Q: The target is FERM domain-containing protein 4A-like isoform X1 from Penaeus vannamei, possibly one domain of it: MMSSLVEALQVSPARTRRRKPAVAHNLYRGVVRSKMSVGVRVEVVLLDDRRLQVGVGPRLLTQELLAMVASHFTLKEHQYFSLAVVDNTGHYQWLTHDRRVVDHDVVRALNGAPVTMYFLVK

The starting design is a 66-residue minibinder: SYEEILERAAELLRERYGYSDEEIEEVIEEVEEFLEEFADDESKLQMKLQINKDKEILAFIIWPPQ

Predicted starting complex, target first:
Amino acid sequence: MMSSLVEALQVSPARTRRRKPAVAHNLYRGVVRSKMSVGVRVEVVLLDDRRLQVGVGPRLLTQELLAMVASHFTLKEHQYFSLAVVDNTGHYQWLTHDRRVVDHDVVRALNGAPVTMYFLVK
Amino acid sequence: SYEEILERAAELLRERYGYSDEEIEEVIEEVEEFLEEFADDESKLQMKLQINKDKEILAFIIWPPQ
């Protein structure tokens, strides 16, 4: 909560069809690199089965993800919650709050595949 | 629209966080790929970006409006 200034930008779309962007040939030949790449697609599942789709960057801390989820759903007592991930053997592993989400072994073992996380009282 | 949400996000990233056009295009492409796996053409979606004090995007959330 005290680690960094986090700022939320909320944007609502108008109803229109998706359009393909124009592509500059020189830019497409590898000038544009994933400097701001979203590292992992995460689905956070709440106890009442509500789900939140999150693109998690390489530097997001677990505590920041917890705060994002709590803020999104207006949860009052989020200090009692943690995130759990099912590893590739089917066991639940708790994430460490002050560690980057993508640096957890259970997340790294998925090699960039989408991760399901459970928002639970620990 | 996705176009409007992406244009608004691009404007804020450029003006408030100083992103280059190339960096913005990269972000937009990643968000669009995420949306293609997630949403159909008729759903209204909202997006939230989490940005730290060093002007790095830490995460984004996409959800349907109420």

Where do they meet?

A: The binder's first strand pairs with the target around E7 and L9, and its second with target Q53 to G57, beside the helix bearing M68 and H72. The binder's first helix lies near target E7 and V11, and its second faces K35, M36 and R41. All structures and effects on binding here are computed, with no experimental test.

Q: What does the binder mutation F34R do?

A: It is predicted to weaken binding. F34, in the second helix, packs against target R41, Q53 and V54, whereas arginine leaves no reliable pose. A positive charge beside R41 is probably unwelcome.

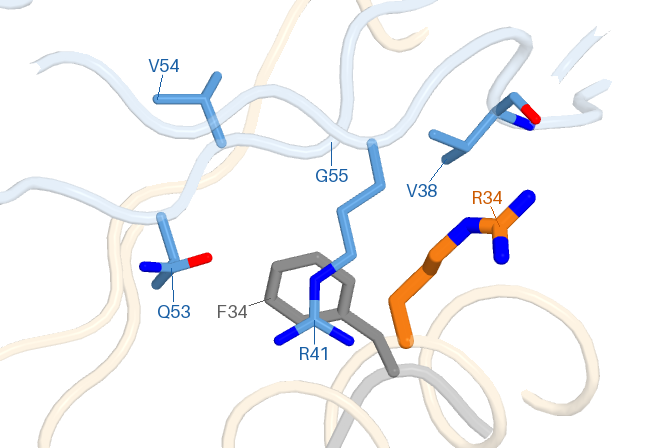
F34R overlaid on the earlier pose near target R41, Q53 and V54, with the old side chain gray, the new orange and target residues blue. Throughout, dashed lines are the polar contacts of just the one model drawn; the text follows the consensus of the predictions, so the two can differ.

Q: How about I5L with I57V?

A: The calculation favors the pair, making it the incumbent, our best design so far. In the first helix, L5 keeps target V11 but lets go of P13. Loop residue 57, which only grazed target M36, now packs against it and forms a backbone hydrogen bond with K35. That anchoring may help, though neither mutation is tested alone.

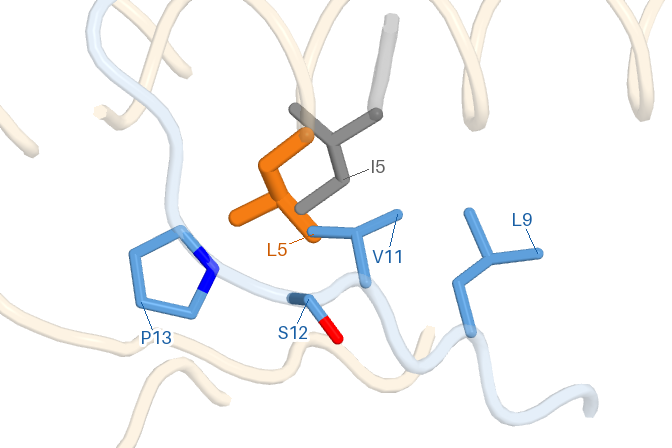
I5L beside target L9, V11 and P13.

Q: And Y17L with A59L?

A: These are predicted to weaken binding greatly. Y17, in the first helix, hydrogen-bonds to target E7, and A59, in the second strand, fits against L60 and M68. The variant has no dependable pose. Leucine lacks tyrosine's hydroxyl and may be too bulky at 59, and either could be responsible.

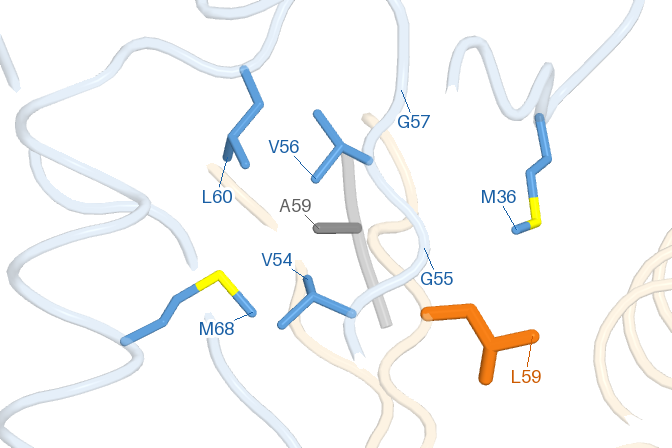
A59L overlaid on the earlier pose near target L60 and M68.

Q: The next step combines F34V, K48Q and K55G.

A: The trio is superior by the score and is carried forward. V34 still touches target R41 and Q53, though it gives up V54 and G55. In the first strand, Q48 retains the packing on target V6 and A8 and adds hydrogen bonds to S71 and the M68 backbone. Loop position 55 only brushes target K35, before and after. Glutamine's amide is a plausible source of the gain, but the credit is shared.

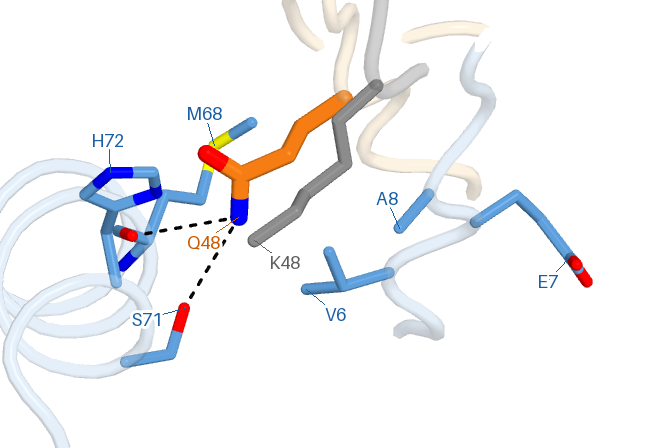
K48Q among target V6, A8, M68 and S71.

Q: What of Y19L, E25K and N52L?

A: They are strongly disfavored by the calculation. The binder adopts a different pose, with loop residue 19 leaving target K35 and loop residue 52 trading M2 for faint contact with E7 and A8. Helix position 25 loses an already marginal contact. The rearrangement obscures each mutation's part.

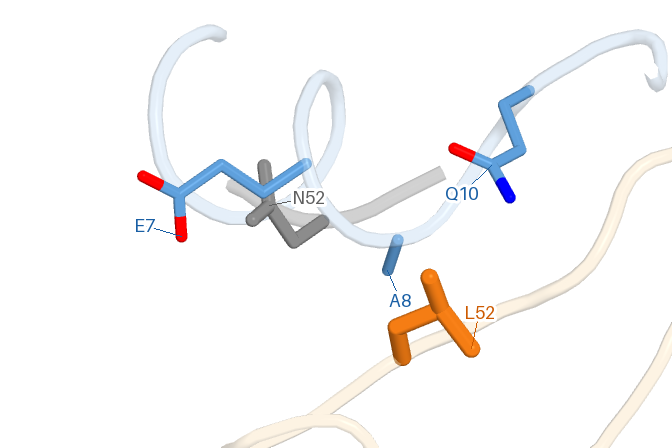
N52L near target E7, A8 and Q10, with the old binder overlaid on the new pose.

Q: R16E with V27I?

A: Binding is predicted to weaken. In the first helix, R16 loses its salt bridge to target E7, and as the pose shifts, so does Y17 its hydrogen bond. I27, in the second helix, touches target M36 as valine did. Charge reversal near E7 is the likelier cause.

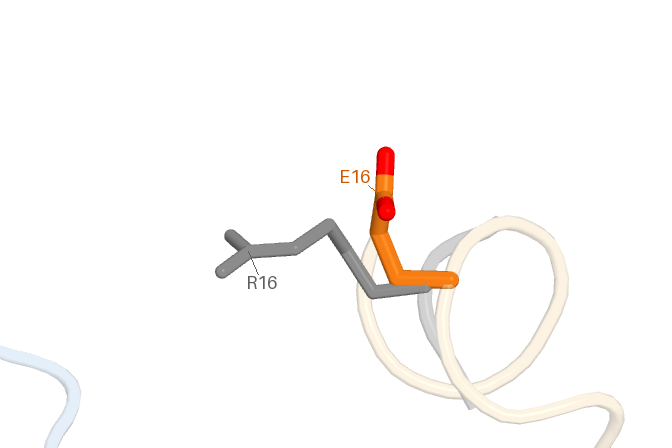
R16E, with the old binder overlaid on the new pose and no target residue close enough to draw.

Q: What does Q50A do alone?

A: It is predicted to strengthen binding and joins the incumbent. This first-strand residue gives up a hydrogen bond to target S4 but stays against M68. Perhaps a methyl group suits that methionine better than a long polar side chain.

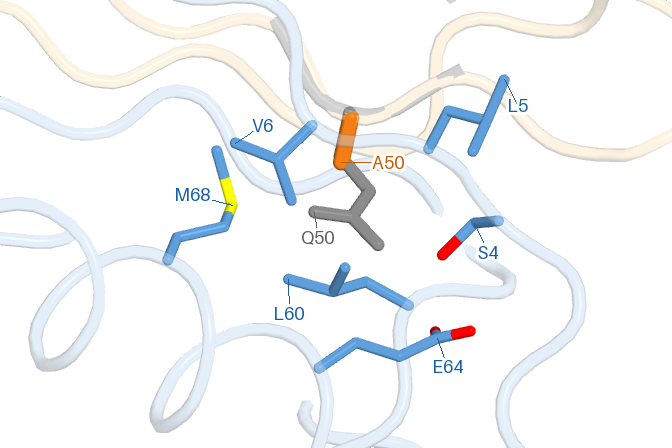
Q50A near target S4 and M68.

Q: And M47A with W63Y?

A: The result is far inferior by the score. In the second strand, W63 lies against target L46, L52, V69, H72 and F73. Tyrosine adds a hydrogen bond to the M68 backbone but loses L46 and V69, suggesting that it fills this mostly hydrophobic patch less well. The pose also moves, and first-strand residue 47 loses its backbone bond to target L9.

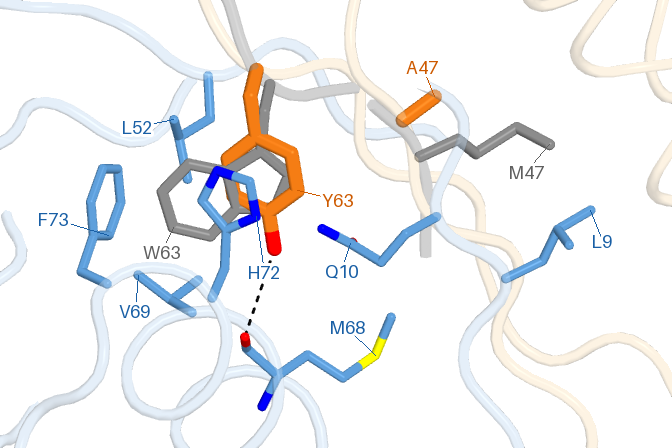
W63Y and M47A with target L9, L52, V69, H72 and F73.

Q: How do L45F and K53P fare?

A: They are favored by the calculation and enter the incumbent. Both sit in loops. Residue 45 loses its backbone bond to target V11, while residue 53 moves from target S3 to L5. In the shifted pose, binder E26 gains a hydrogen bond to the target's K35 backbone. Proline may stiffen its loop, but the contacts offer no clear explanation.

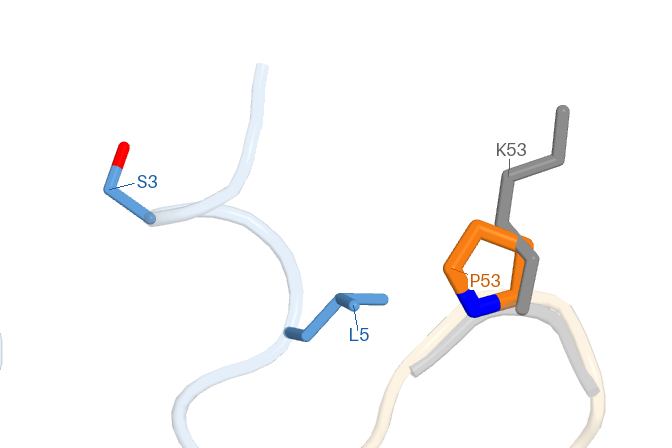
K53P beside target S3 and L5.

Q: What about M47A, L49M and D54E?

A: Together they are predicted to weaken binding sharply. First-strand positions 47 and 49, previously in light contact, gain backbone bonds to target L9 and E7, while loop residue 54 drifts from K35. However, binder Y19, E26 and E30 lose contacts at target K35 and M36. One flank may tighten at the other's expense.

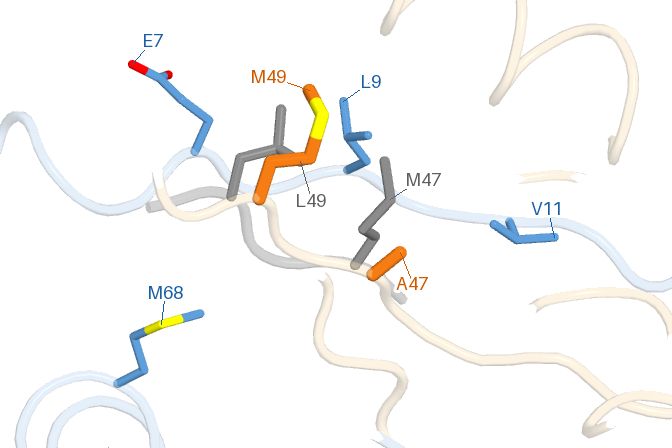
L49M and M47A near target E7, L9 and V11.

Q: L58H by itself?

A: The calculation heavily disfavors it. L58, in the second strand, bonds to the target's G57 backbone and packs against R59 and L60. With histidine, no convincing pose emerges. A polar ring probably replaces that nonpolar packing poorly.

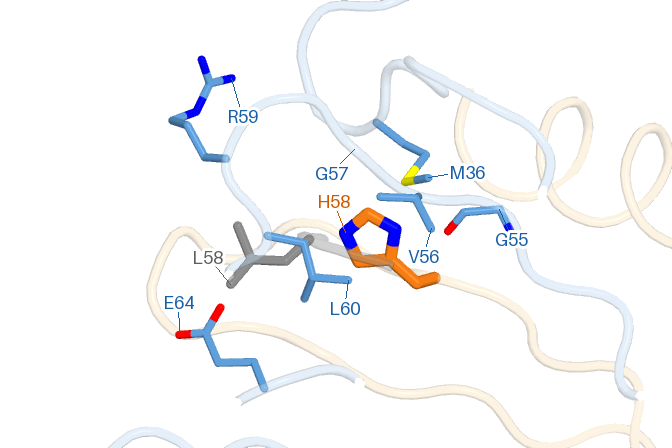
L58H overlaid on the earlier pose near target G57, R59 and L60.

Q: M47A with A59G?

A: This is inferior by the score. Residue 47 loses its slight contact, and glycine removes the methyl resting on target L60. Binder Y19, E23 and E26 also slip off target K35. Glycine's flexibility may loosen the strand, though M47A could contribute.

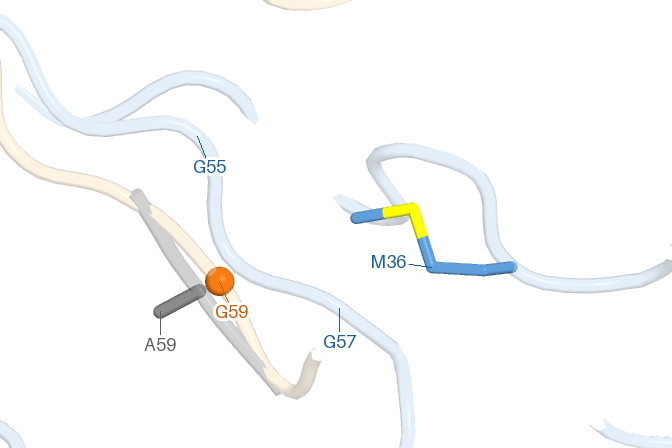
A59G near target M36, G55 and G57, with the old binder overlaid on the new pose.

Q: And M47A with E37A?

A: A large weakening of binding is predicted. A47 gains a backbone bond to target L9, but second-helix residue 37 trades its salt bridge with R41 for simple packing. The pose shifts, parting binder V34 from target R41 and Y17 from E7. The lost charge pair may matter, but is not isolated.

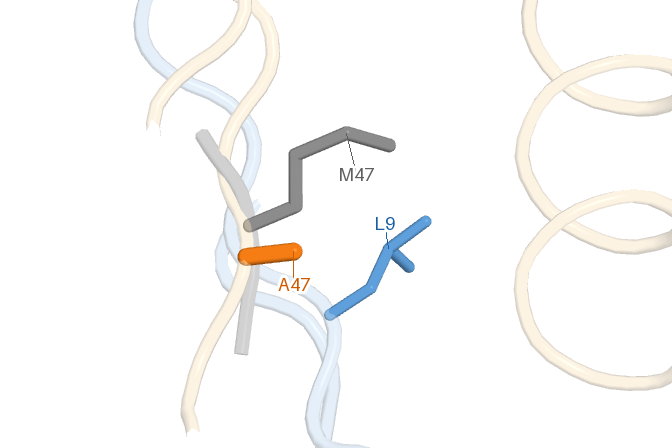
M47A beside target L9, with the old binder overlaid on the new pose.

Q: What happens with E30L and L49M?

A: The pair is much inferior by the score. In the second helix, L30 keeps glutamate's contacts with target M36 and V38 and adds L27, while residue 49 remains loosely engaged. The pose shifts and binder E26 loses its bond to target K35. These contacts do little to explain so large a drop.

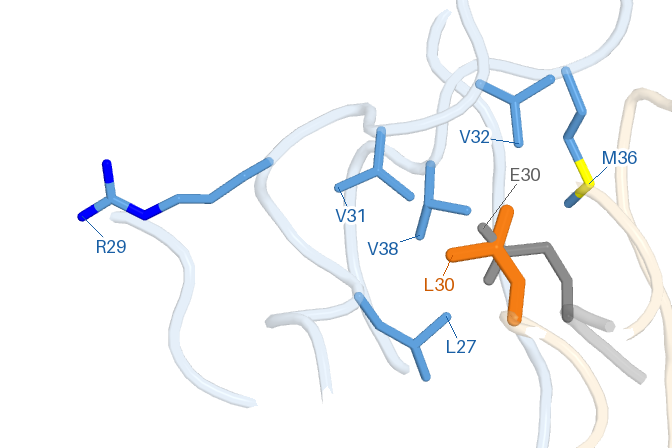
E30L near target L27, M36 and V38.

Q: E23K with E26K?

A: These are predicted to weaken binding substantially. Second-helix E23 packs against target K35, and E26 hydrogen-bonds to the S34 and K35 backbone. The lysines do neither, and binder Y19 and V57 also lose target K35. Repulsion from this positively charged loop is a reasonable inference.

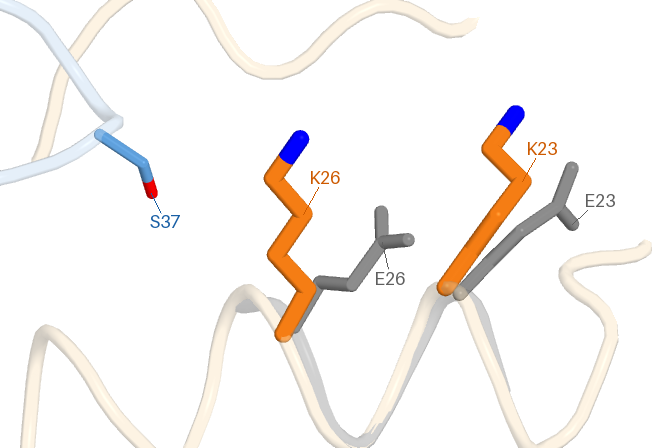
E26K and E23K near target S37, with the old binder overlaid on the new pose.

Q: How about E30L, M47A and A59G together?

A: The calculation strongly disfavors them. L30 retains target M36 and V38, A47 gains L9 and V11, and G59 loses L60. In the shifted pose, binder Q48 loses its bond to target M68, and W63 leaves L46. This fares worse than M47A with A59G alone, suggesting that leucine at 30 carries its own cost.

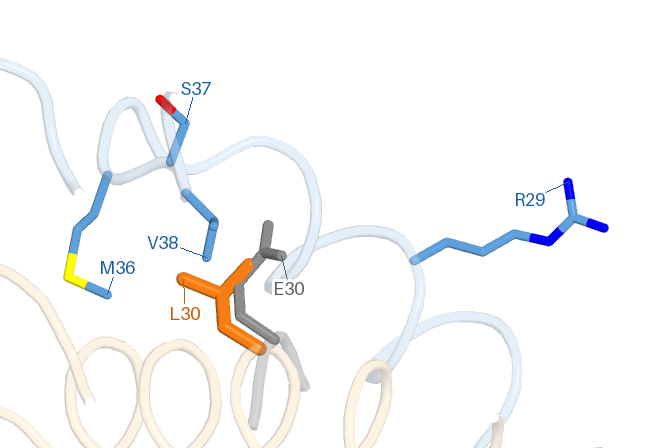
E30L beside target R29, M36 and V38.

Q: And D54E on its own?

A: The score is essentially unchanged, so the incumbent stays. Either acid only skims target K35. Binder E26 loses its bond to K35 and E30 its contact with M36, so those losses alone probably do not explain the earlier drops.

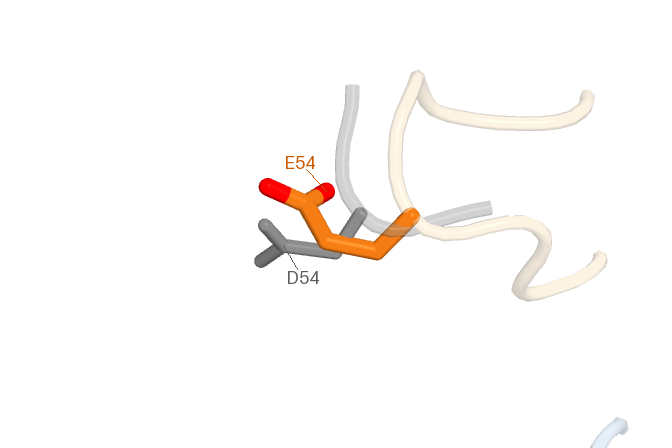
D54E, with no target residue close enough to draw.

Q: What about A50L with F60H?

A: They are far inferior by the score, and no trustworthy pose is found. A50 rests on target M68, while second-strand F60 packs against M36, V38 and G55 and bonds to the G55 backbone. Leucine may crowd the first site, or histidine may be too polar for the second.

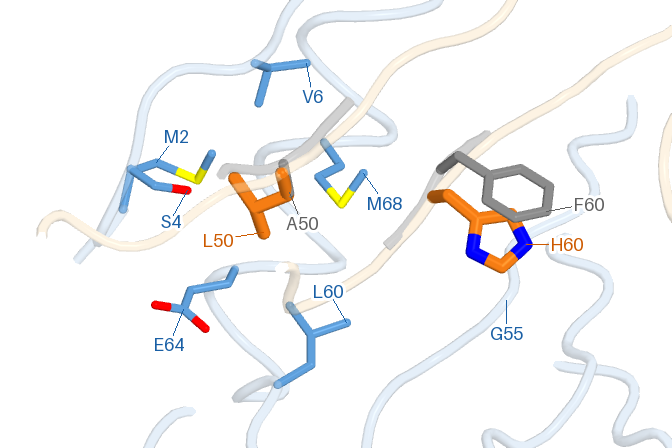
F60H and A50L near target G55, L60 and M68.

Q: Which design comes out best overall?

A: The incumbent carrying I5L, F34V, L45F, K48Q, A50 in place of Q50, K53P, K55G and I57V is far superior to the start by the score, with a confidently modeled interface. Its sequence is: SYEELLERAAELLRERYGYSDEEIEEVIEEVEEVLEEFADDESKFQMQLAINPDGEVLAFIIWPPQ

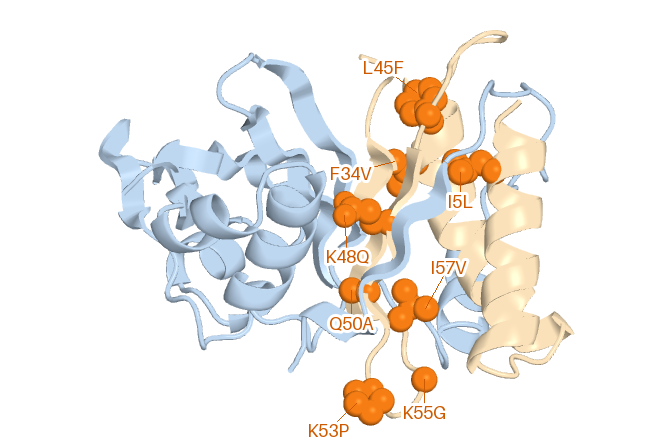
The final complex, with the target pale blue, the binder pale orange and side chains differing from the start as orange spheres.

Q: What does this target want from a binder?

A: The predictions favor a strand paired with target Q53 to G57, presenting hydrophobic binder residues L58, F60, I61 and W63. They favor small alanines at binder positions 50 and 59, near target M68 and L60, and a glutamine at 48 that reaches target S71 and the M68 backbone.

Around that core, the favored designs complement the target's charges: binder R16 and Y17 meet target E7, binder E23 and E26 face the K35 loop, and binder E37 pairs with R41, beside a nonpolar residue at binder position 34.

The calculation disfavors arginine at binder position 34 and histidine at 58. Less certainly, since they come in combinations, it argues against reversing those charges, shrinking W63, and introducing leucine at 30, 50 or 59 or alanine at 47. An added contact is no guarantee of better predicted binding, especially when the pose shifts and others are lost.